Engineer: The binder covers a hydrophobic patch, flanked by arginines, on a histidine kinase from the Rhizobium/Agrobacterium group.

The target sequence is: MQSIHRPDGDPTLDNAVEAIRPSFDDLVSLANVRVEAAAGPDMPEVFVALARRAESMGWTLDVAEEAIRKLAHELLGARGAFLD

The starting 93-residue minibinder is: SRAENELQDAYAYAVFLALDYENHPDNLEILKEIKDAAKDLVKYAFKKFPGVDKKKFEKAFKKLKKAIKKQDPKKIKKAVMKLKGLVDEIMAQ

Predicted complex (target, then binder):
């Protein structure tokens, strides 16, 4: 799994998404995680742990969790996610 | 099912910990977390899926414990990934 990059410049949501993306992708490829659950209200513990690692690198937990939700939504969109 | 989702989530958490230790090999606290997560995974599998091959799970967990004693991140990751095959067998039913 690639290390999460520290904030460099503005700690925006878009910057957090790009910092977390390599770790998120590695986890998804290796663990067959429930991506739909990450996008929903009950984020699995594995994604909470990923957000806490991002927090330890300097991101706020709220921004890291939202970044993970955005990554999950992007992946679901690529998989032909649910209607409406 | 809920039990299948929870088993898959427990496995995914163990995988994250193995990957996290690989990135932070001087953080020995993660090793205890890996052992505890894998132990909980095995206990949950036996409780909720009584038809599983307990010998295979116990063998895989024993190999993981050996890798943890060696503090070898790559061997730990490999041992955790062997549990994936067993979890996949449950999910295929």
């Amino acid at each position: 799994m690639q290390s999460i990059h520290r904030p460099d410049g503005d700690p925006t949501l878009d910057n957090a998404v790009e910092a977390i993306r390599p770790s998120f992708d590695d986890l998804v490829s290796l663990a067959n995680v429930r991506v739909e659950a990450a996008a929903g209200p009950d984020m699995p513990e594995v994604f909470v742990a990923l957000a806490r690692r991002a927090e330890s690198m300097g991101w706020t937990l709220d921004v890291a969790e939202e970044a993970i939700r955005k990554l999950a939504h992007e992946l679901l969109g690529a998989r032909g996610a649910f209607l409406d | 099912s809920r039990a299948e989702n929870e088993l898959q989530d427990a496995y995914a958490y163990a995988v994250f910990l193995a990957l996290d230790y690989e990135n932070h090999p001087d953080n020995l606290e993660i090793l205890k977390e890996i052992k505890d997560a894998a132990k909980d995974l095995v206990k949950y599998a036996f409780k909720k899926f009584p038809g599983v091959d307990k010998k295979k799970f116990e063998k895989a967990f024993k190999k993981l414990k050996k890798a943890i004693k060696k503090q070898d991140p790559k061997k730990i990751k490999k041992a955790v990934m062997k549990l994936k095959g067993l979890v996949d067998e449950i999910m295929a039913q």

How do they meet?

Analyst: The binder's first helix lies across target Leu30, Ala31, Val46, Ala49 and Leu50, with its fourth helix alongside. Binder Asp9 and Asp20 form salt bridges with target Arg34 and Arg53, respectively. All structures and binding effects here are predictions, and experiments might show otherwise.

Engineer: What does Val15Phe do in the binder's first helix?

Analyst: Computed binding goes down, so the start remains the incumbent, our best design so far. The ring keeps valine's contact with target Ala31 and reaches Leu30, but binder Leu19 loses Leu30. The larger side chain may simply displace its neighbour.

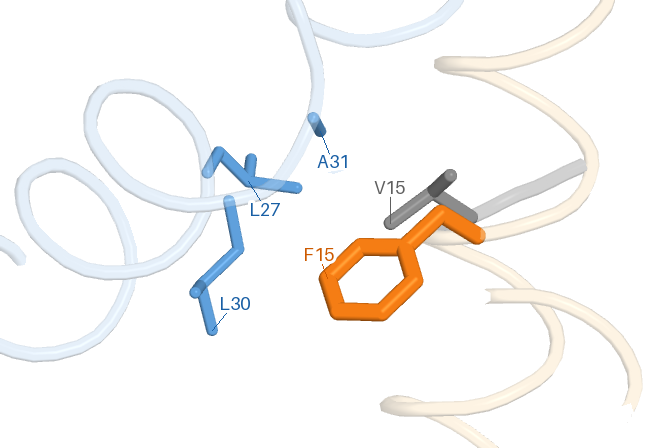
Val15Phe, with the old side chain gray, the new one orange, and target Leu27, Leu30 and Ala31 blue. Throughout, dashed lines are the polar contacts of just the one model drawn; the description keeps to bonds found in a majority of the models.

Engineer: And Asn5Asp, early in that helix?

Analyst: Predicted affinity is about the same, and the incumbent stays. Either side chain rests against target Arg34, and the added negative charge yields no salt bridge.

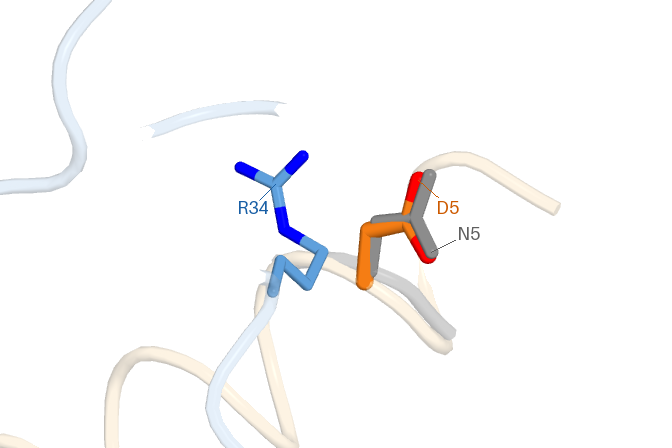
Asn5Asp beside target Arg34.

Engineer: What about Asn27Glu, in the loop after the helix?

Analyst: Predicted affinity increases, and this mutant becomes the incumbent. Asparagine has no lasting target contact, whereas glutamate forms a salt bridge with target Arg53. Its length and charge probably let it join binder Asp20 in engaging that arginine. Binder Tyr13 also picks up target Val46, and binder Phe16 target Leu27.

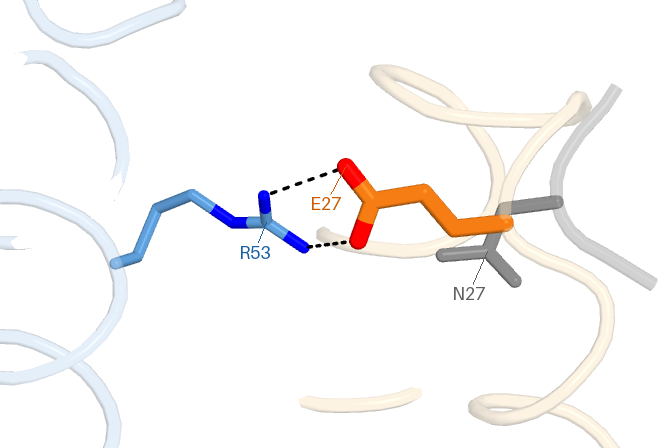
Asn27Glu with target Arg53.

Engineer: Suppose Asn5Asp is paired with the loop change His24Asn?

Analyst: The pair is predicted to be tolerated, without advantage, and is not kept. Binder position 5 still lies against target Arg34. Histidine leans on target Arg53 while asparagine only grazes it, so that contact seems dispensable in this setting.

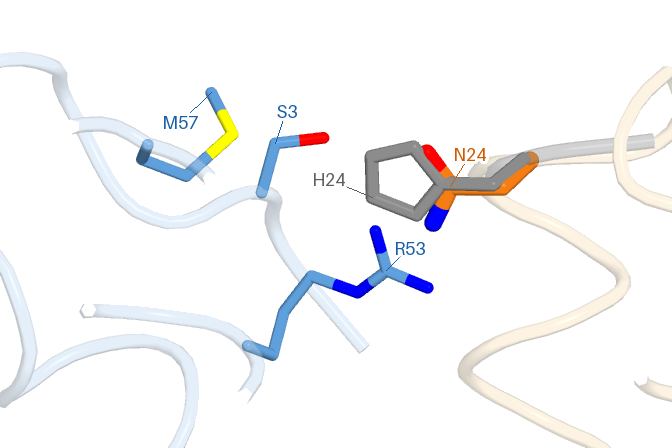
His24Asn near target Ser3, Arg53 and Met57.

Engineer: How does Glu27Leu compare?

Analyst: Computed binding goes down sharply, so binder Glu27 stays. Leucine cannot form the salt bridge to target Arg53 and finds no steady partner, and binder His24 also loses that arginine. With asparagine and leucine both trailing glutamate, negative charge looks like the useful property.

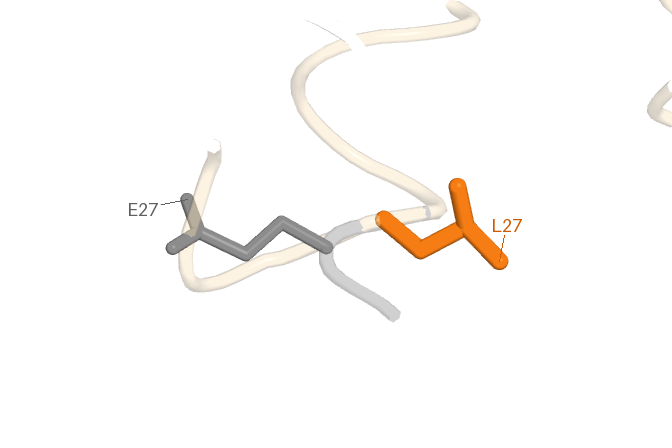
Glu27Leu, with the old binder laid onto the new pose and no target residue close enough to draw.

Engineer: What happens with Glu4Lys and Asn23Ala, at opposite ends of the first helix?

Analyst: Together they are predicted to be advantageous, and both enter the incumbent. Binder position 4 has no stable target contact either way. Alanine trades asparagine's hydrogen bond to the target Met1 backbone for packing on that residue. Binder Glu22 now bonds to that backbone, and binder His24 to target Ser3. The smaller residue may let its neighbours settle, but neither change can be credited alone.

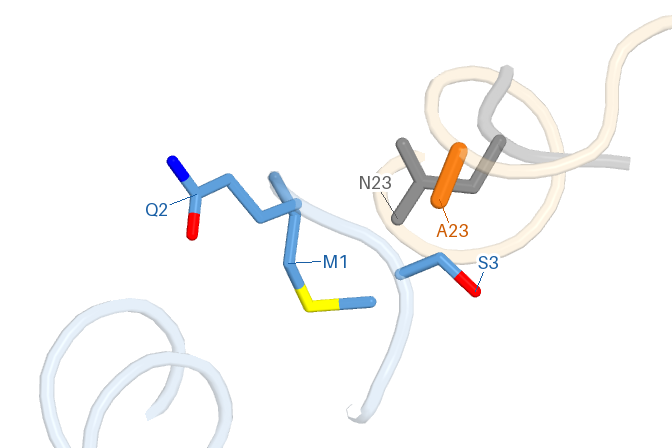
Asn23Ala beside target Met1, Gln2 and Ser3.

Engineer: And Tyr11His with Ala12Leu, in the middle of the helix?

Analyst: Predicted affinity decreases greatly, and neither is kept. Histidine loses tyrosine's contact with target Ala31. Where alanine meets only target Val46, leucine also reaches Leu27 and Val33, and binder Gln8 loses its hydrogen bond to the target Asn32 backbone. Crowding is plausible, though this mutant cannot apportion the blame.

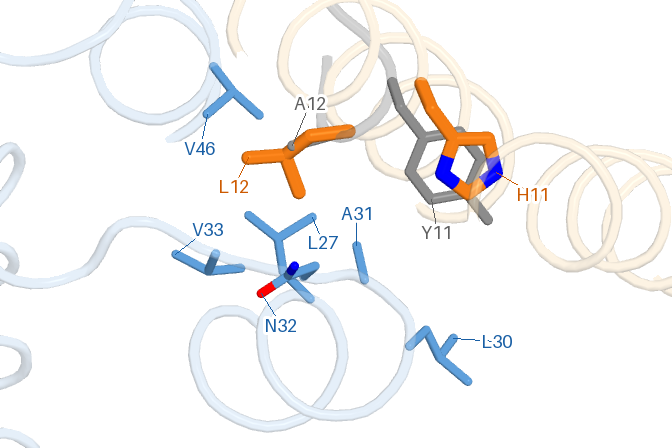
Tyr11His and Ala12Leu among target Leu27, Ala31, Asn32, Val33 and Val46.

Engineer: What does Phe16Thr do, one turn along?

Analyst: It is predicted to be severely damaging, and the incumbent stands. Phenylalanine covers target Val46, Ala49 and Leu50, a hydrophobic surface that small, polar threonine probably cannot fill. The mutant has no reliable modelled placement, so its contacts cannot be described.

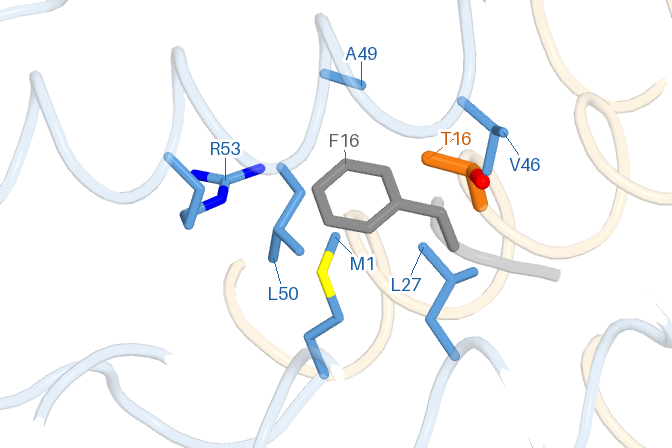
Phe16Thr with target residues including Val46, Ala49 and Leu50.

Engineer: On the fourth helix, how do Met81Trp and Lys84Val fare?

Analyst: Computed binding goes down, and both are dropped. Tryptophan touches target Leu30 as methionine does, while valine loses lysine's faint contact with target Leu30 and Asn32. Binder Leu19, Ala23 and His24 also lose contacts, suggesting a shift in the binder's seating that either change could cause.

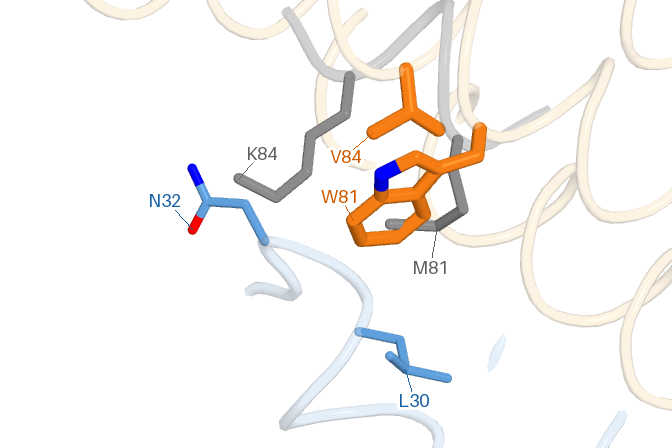
Met81Trp and Lys84Val near target Leu30 and Asn32.

Engineer: Back on the first helix, what about Asp20Trp?

Analyst: Predicted affinity decreases steeply, so aspartate stays. Tryptophan lies against target Ile4 and Arg53 but gives up the salt bridge, and binder Glu22 and Ala23 let go of target Met1. New contacts apparently cannot make up for the lost charge pair and disturbed neighbours.

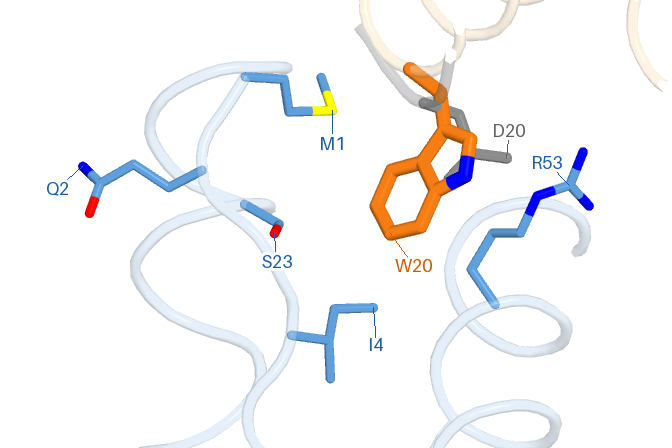
Asp20Trp with target Met1, Ile4 and Arg53.

Engineer: And Tyr11Gln?

Analyst: Computed binding goes up, making this the incumbent. Glutamine retains the contact with target Ala31 and hydrogen-bonds to the Asn32 backbone, taking over from binder Gln8. Binder Val15 gains target Leu30, and binder Lys84 settles against Leu30 and Ala31. The slimmer amide may suit this target loop while letting both helices close in.

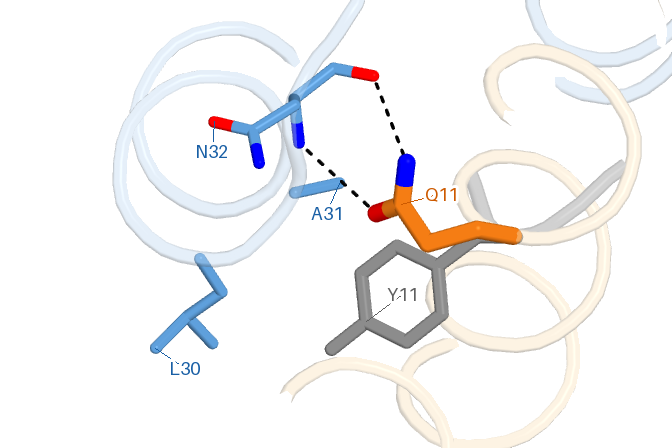
Tyr11Gln beside target Leu30, Ala31 and Asn32.

Engineer: What does Ala12Tyr do next door?

Analyst: It is predicted to be highly damaging and is not carried forward. Beyond alanine's contact with target Val46, tyrosine touches Ala31, Asn32 and Val33 and hydrogen-bonds to that loop's backbone. Yet target Arg34 loses both its salt bridge with binder Asp9 and its contact with binder Asn5. The ring probably wedges that end of the helix away.

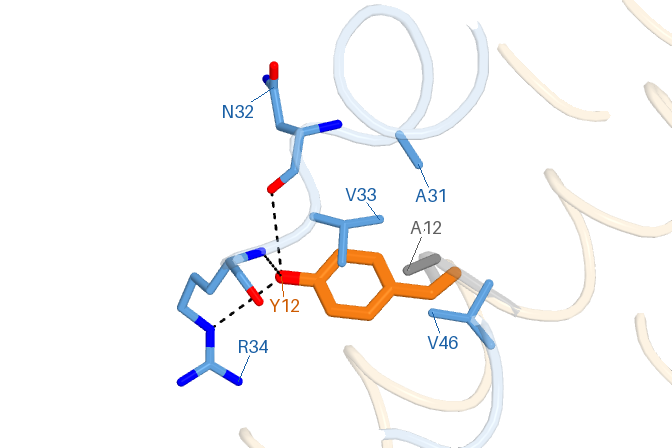
Ala12Tyr among target Ala31, Asn32, Val33, Arg34 and Val46.

Engineer: How about Ala23Trp, at the helix's end?

Analyst: Computed binding is essentially unchanged, so alanine stays. In the incumbent it only brushes target Met1, Gln2 and Ser3. Tryptophan packs against these and target Ser23, and bonds to the Gln2 backbone. However, binder Leu19 and Glu22 lose target Met1, so gains and losses may cancel.

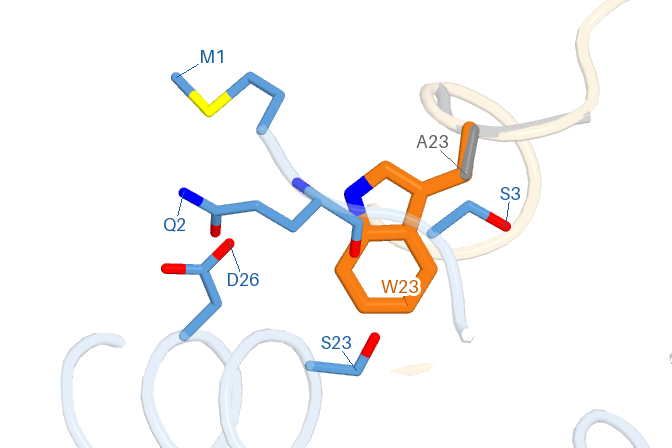
Ala23Trp near target Met1, Gln2, Ser3 and Ser23.

Engineer: What of Ala12Leu by itself?

Analyst: Predicted affinity decreases sharply, leaving the incumbent in place. Leucine meets target Val33 instead of Val46, binder Gln11 loses target Asn32, and binder Asn5 loses target Arg34. Together with the tyrosine result, this suggests there is room here for only a small side chain.

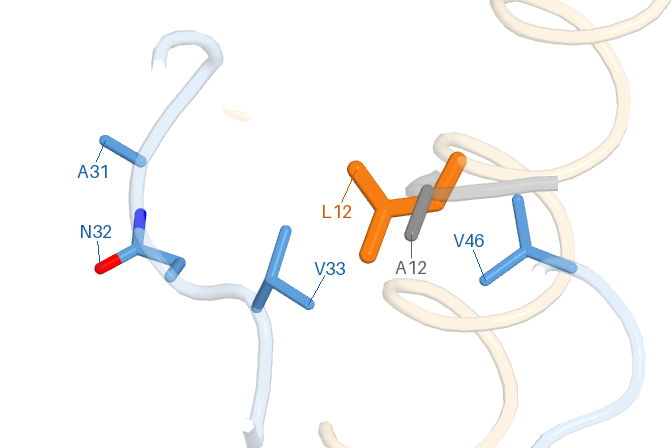
Ala12Leu with target Ala31, Asn32, Val33 and Val46.

Engineer: And Gln11Tyr combined with His24Asn?

Analyst: Computed binding goes down a long way, and neither is adopted. Tyrosine bonds to the backbone of target Leu30 rather than Asn32, and binder Lys84 loses its packing. Asparagine largely gives up histidine's hold on target Arg53 and Met57. Earlier mutants point toward the loss of glutamine, although His24Asn may cost more in this background.

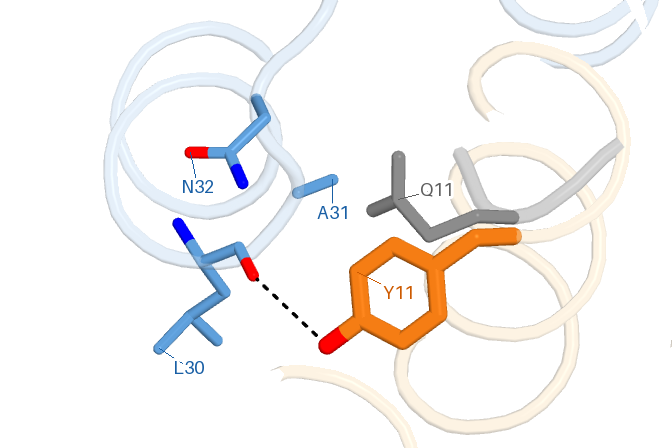
Gln11Tyr beside target Leu30, Ala31 and Asn32.

Engineer: What do Leu19Lys and Glu22Gln do, late in the first helix?

Analyst: They are predicted to be tolerated, about level with the incumbent, which stays. Lysine preserves leucine's contacts with target Met1 and Leu30 and adds a salt bridge to Asp26, while glutamine loses glutamate's hydrogen bond to the Met1 backbone. The effects may offset each other, or both may be small.

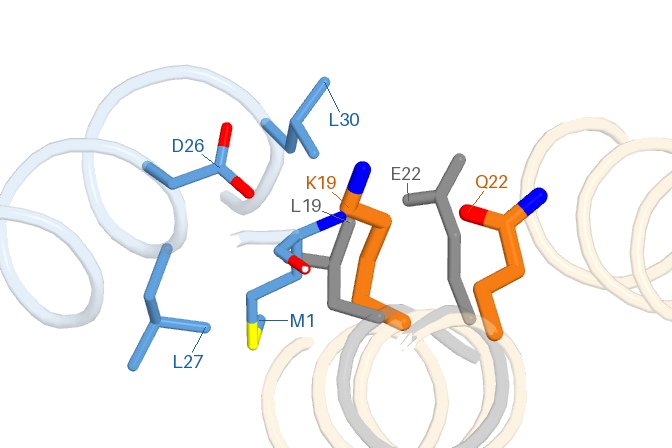
Leu19Lys and Glu22Gln near target Met1, Asp26, Leu27 and Leu30.

Engineer: Which design ranks highest overall?

Analyst: The one carrying Glu4Lys, Tyr11Gln, Asn23Ala and Asn27Glu, with predicted affinity far above the start.

Its sequence is: SRAKNELQDAQAYAVFLALDYEAHPDELEILKEIKDAAKDLVKYAFKKFPGVDKKKFEKAFKKLKKAIKKQDPKKIKKAVMKLKGLVDEIMAQ

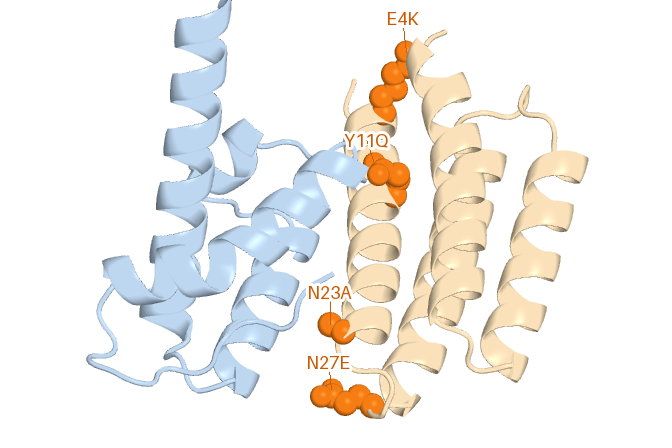
The final complex, target pale blue and binder pale orange, with side chains that differ from the start as orange spheres.

Engineer: So what does this target want from a binder?

Analyst: The predictions favor a large hydrophobic residue, binder Phe16, over target Val46, Ala49 and Leu50, next to a small one, binder Ala12. They favor acidic side chains at binder positions 20 and 27 for target Arg53, and glutamine at 11 for the target Asn32 backbone. The best design also keeps binder Asp9 paired with target Arg34, while binder positions 5 and 23 appear more forgiving.

They argue against bulk at binder positions 12 and 15, a small polar residue at 16, and replacing the acids at 20 or 27 with hydrophobic residues. Extra contacts bring no predicted gain when a bulky side chain makes them at its neighbours' expense.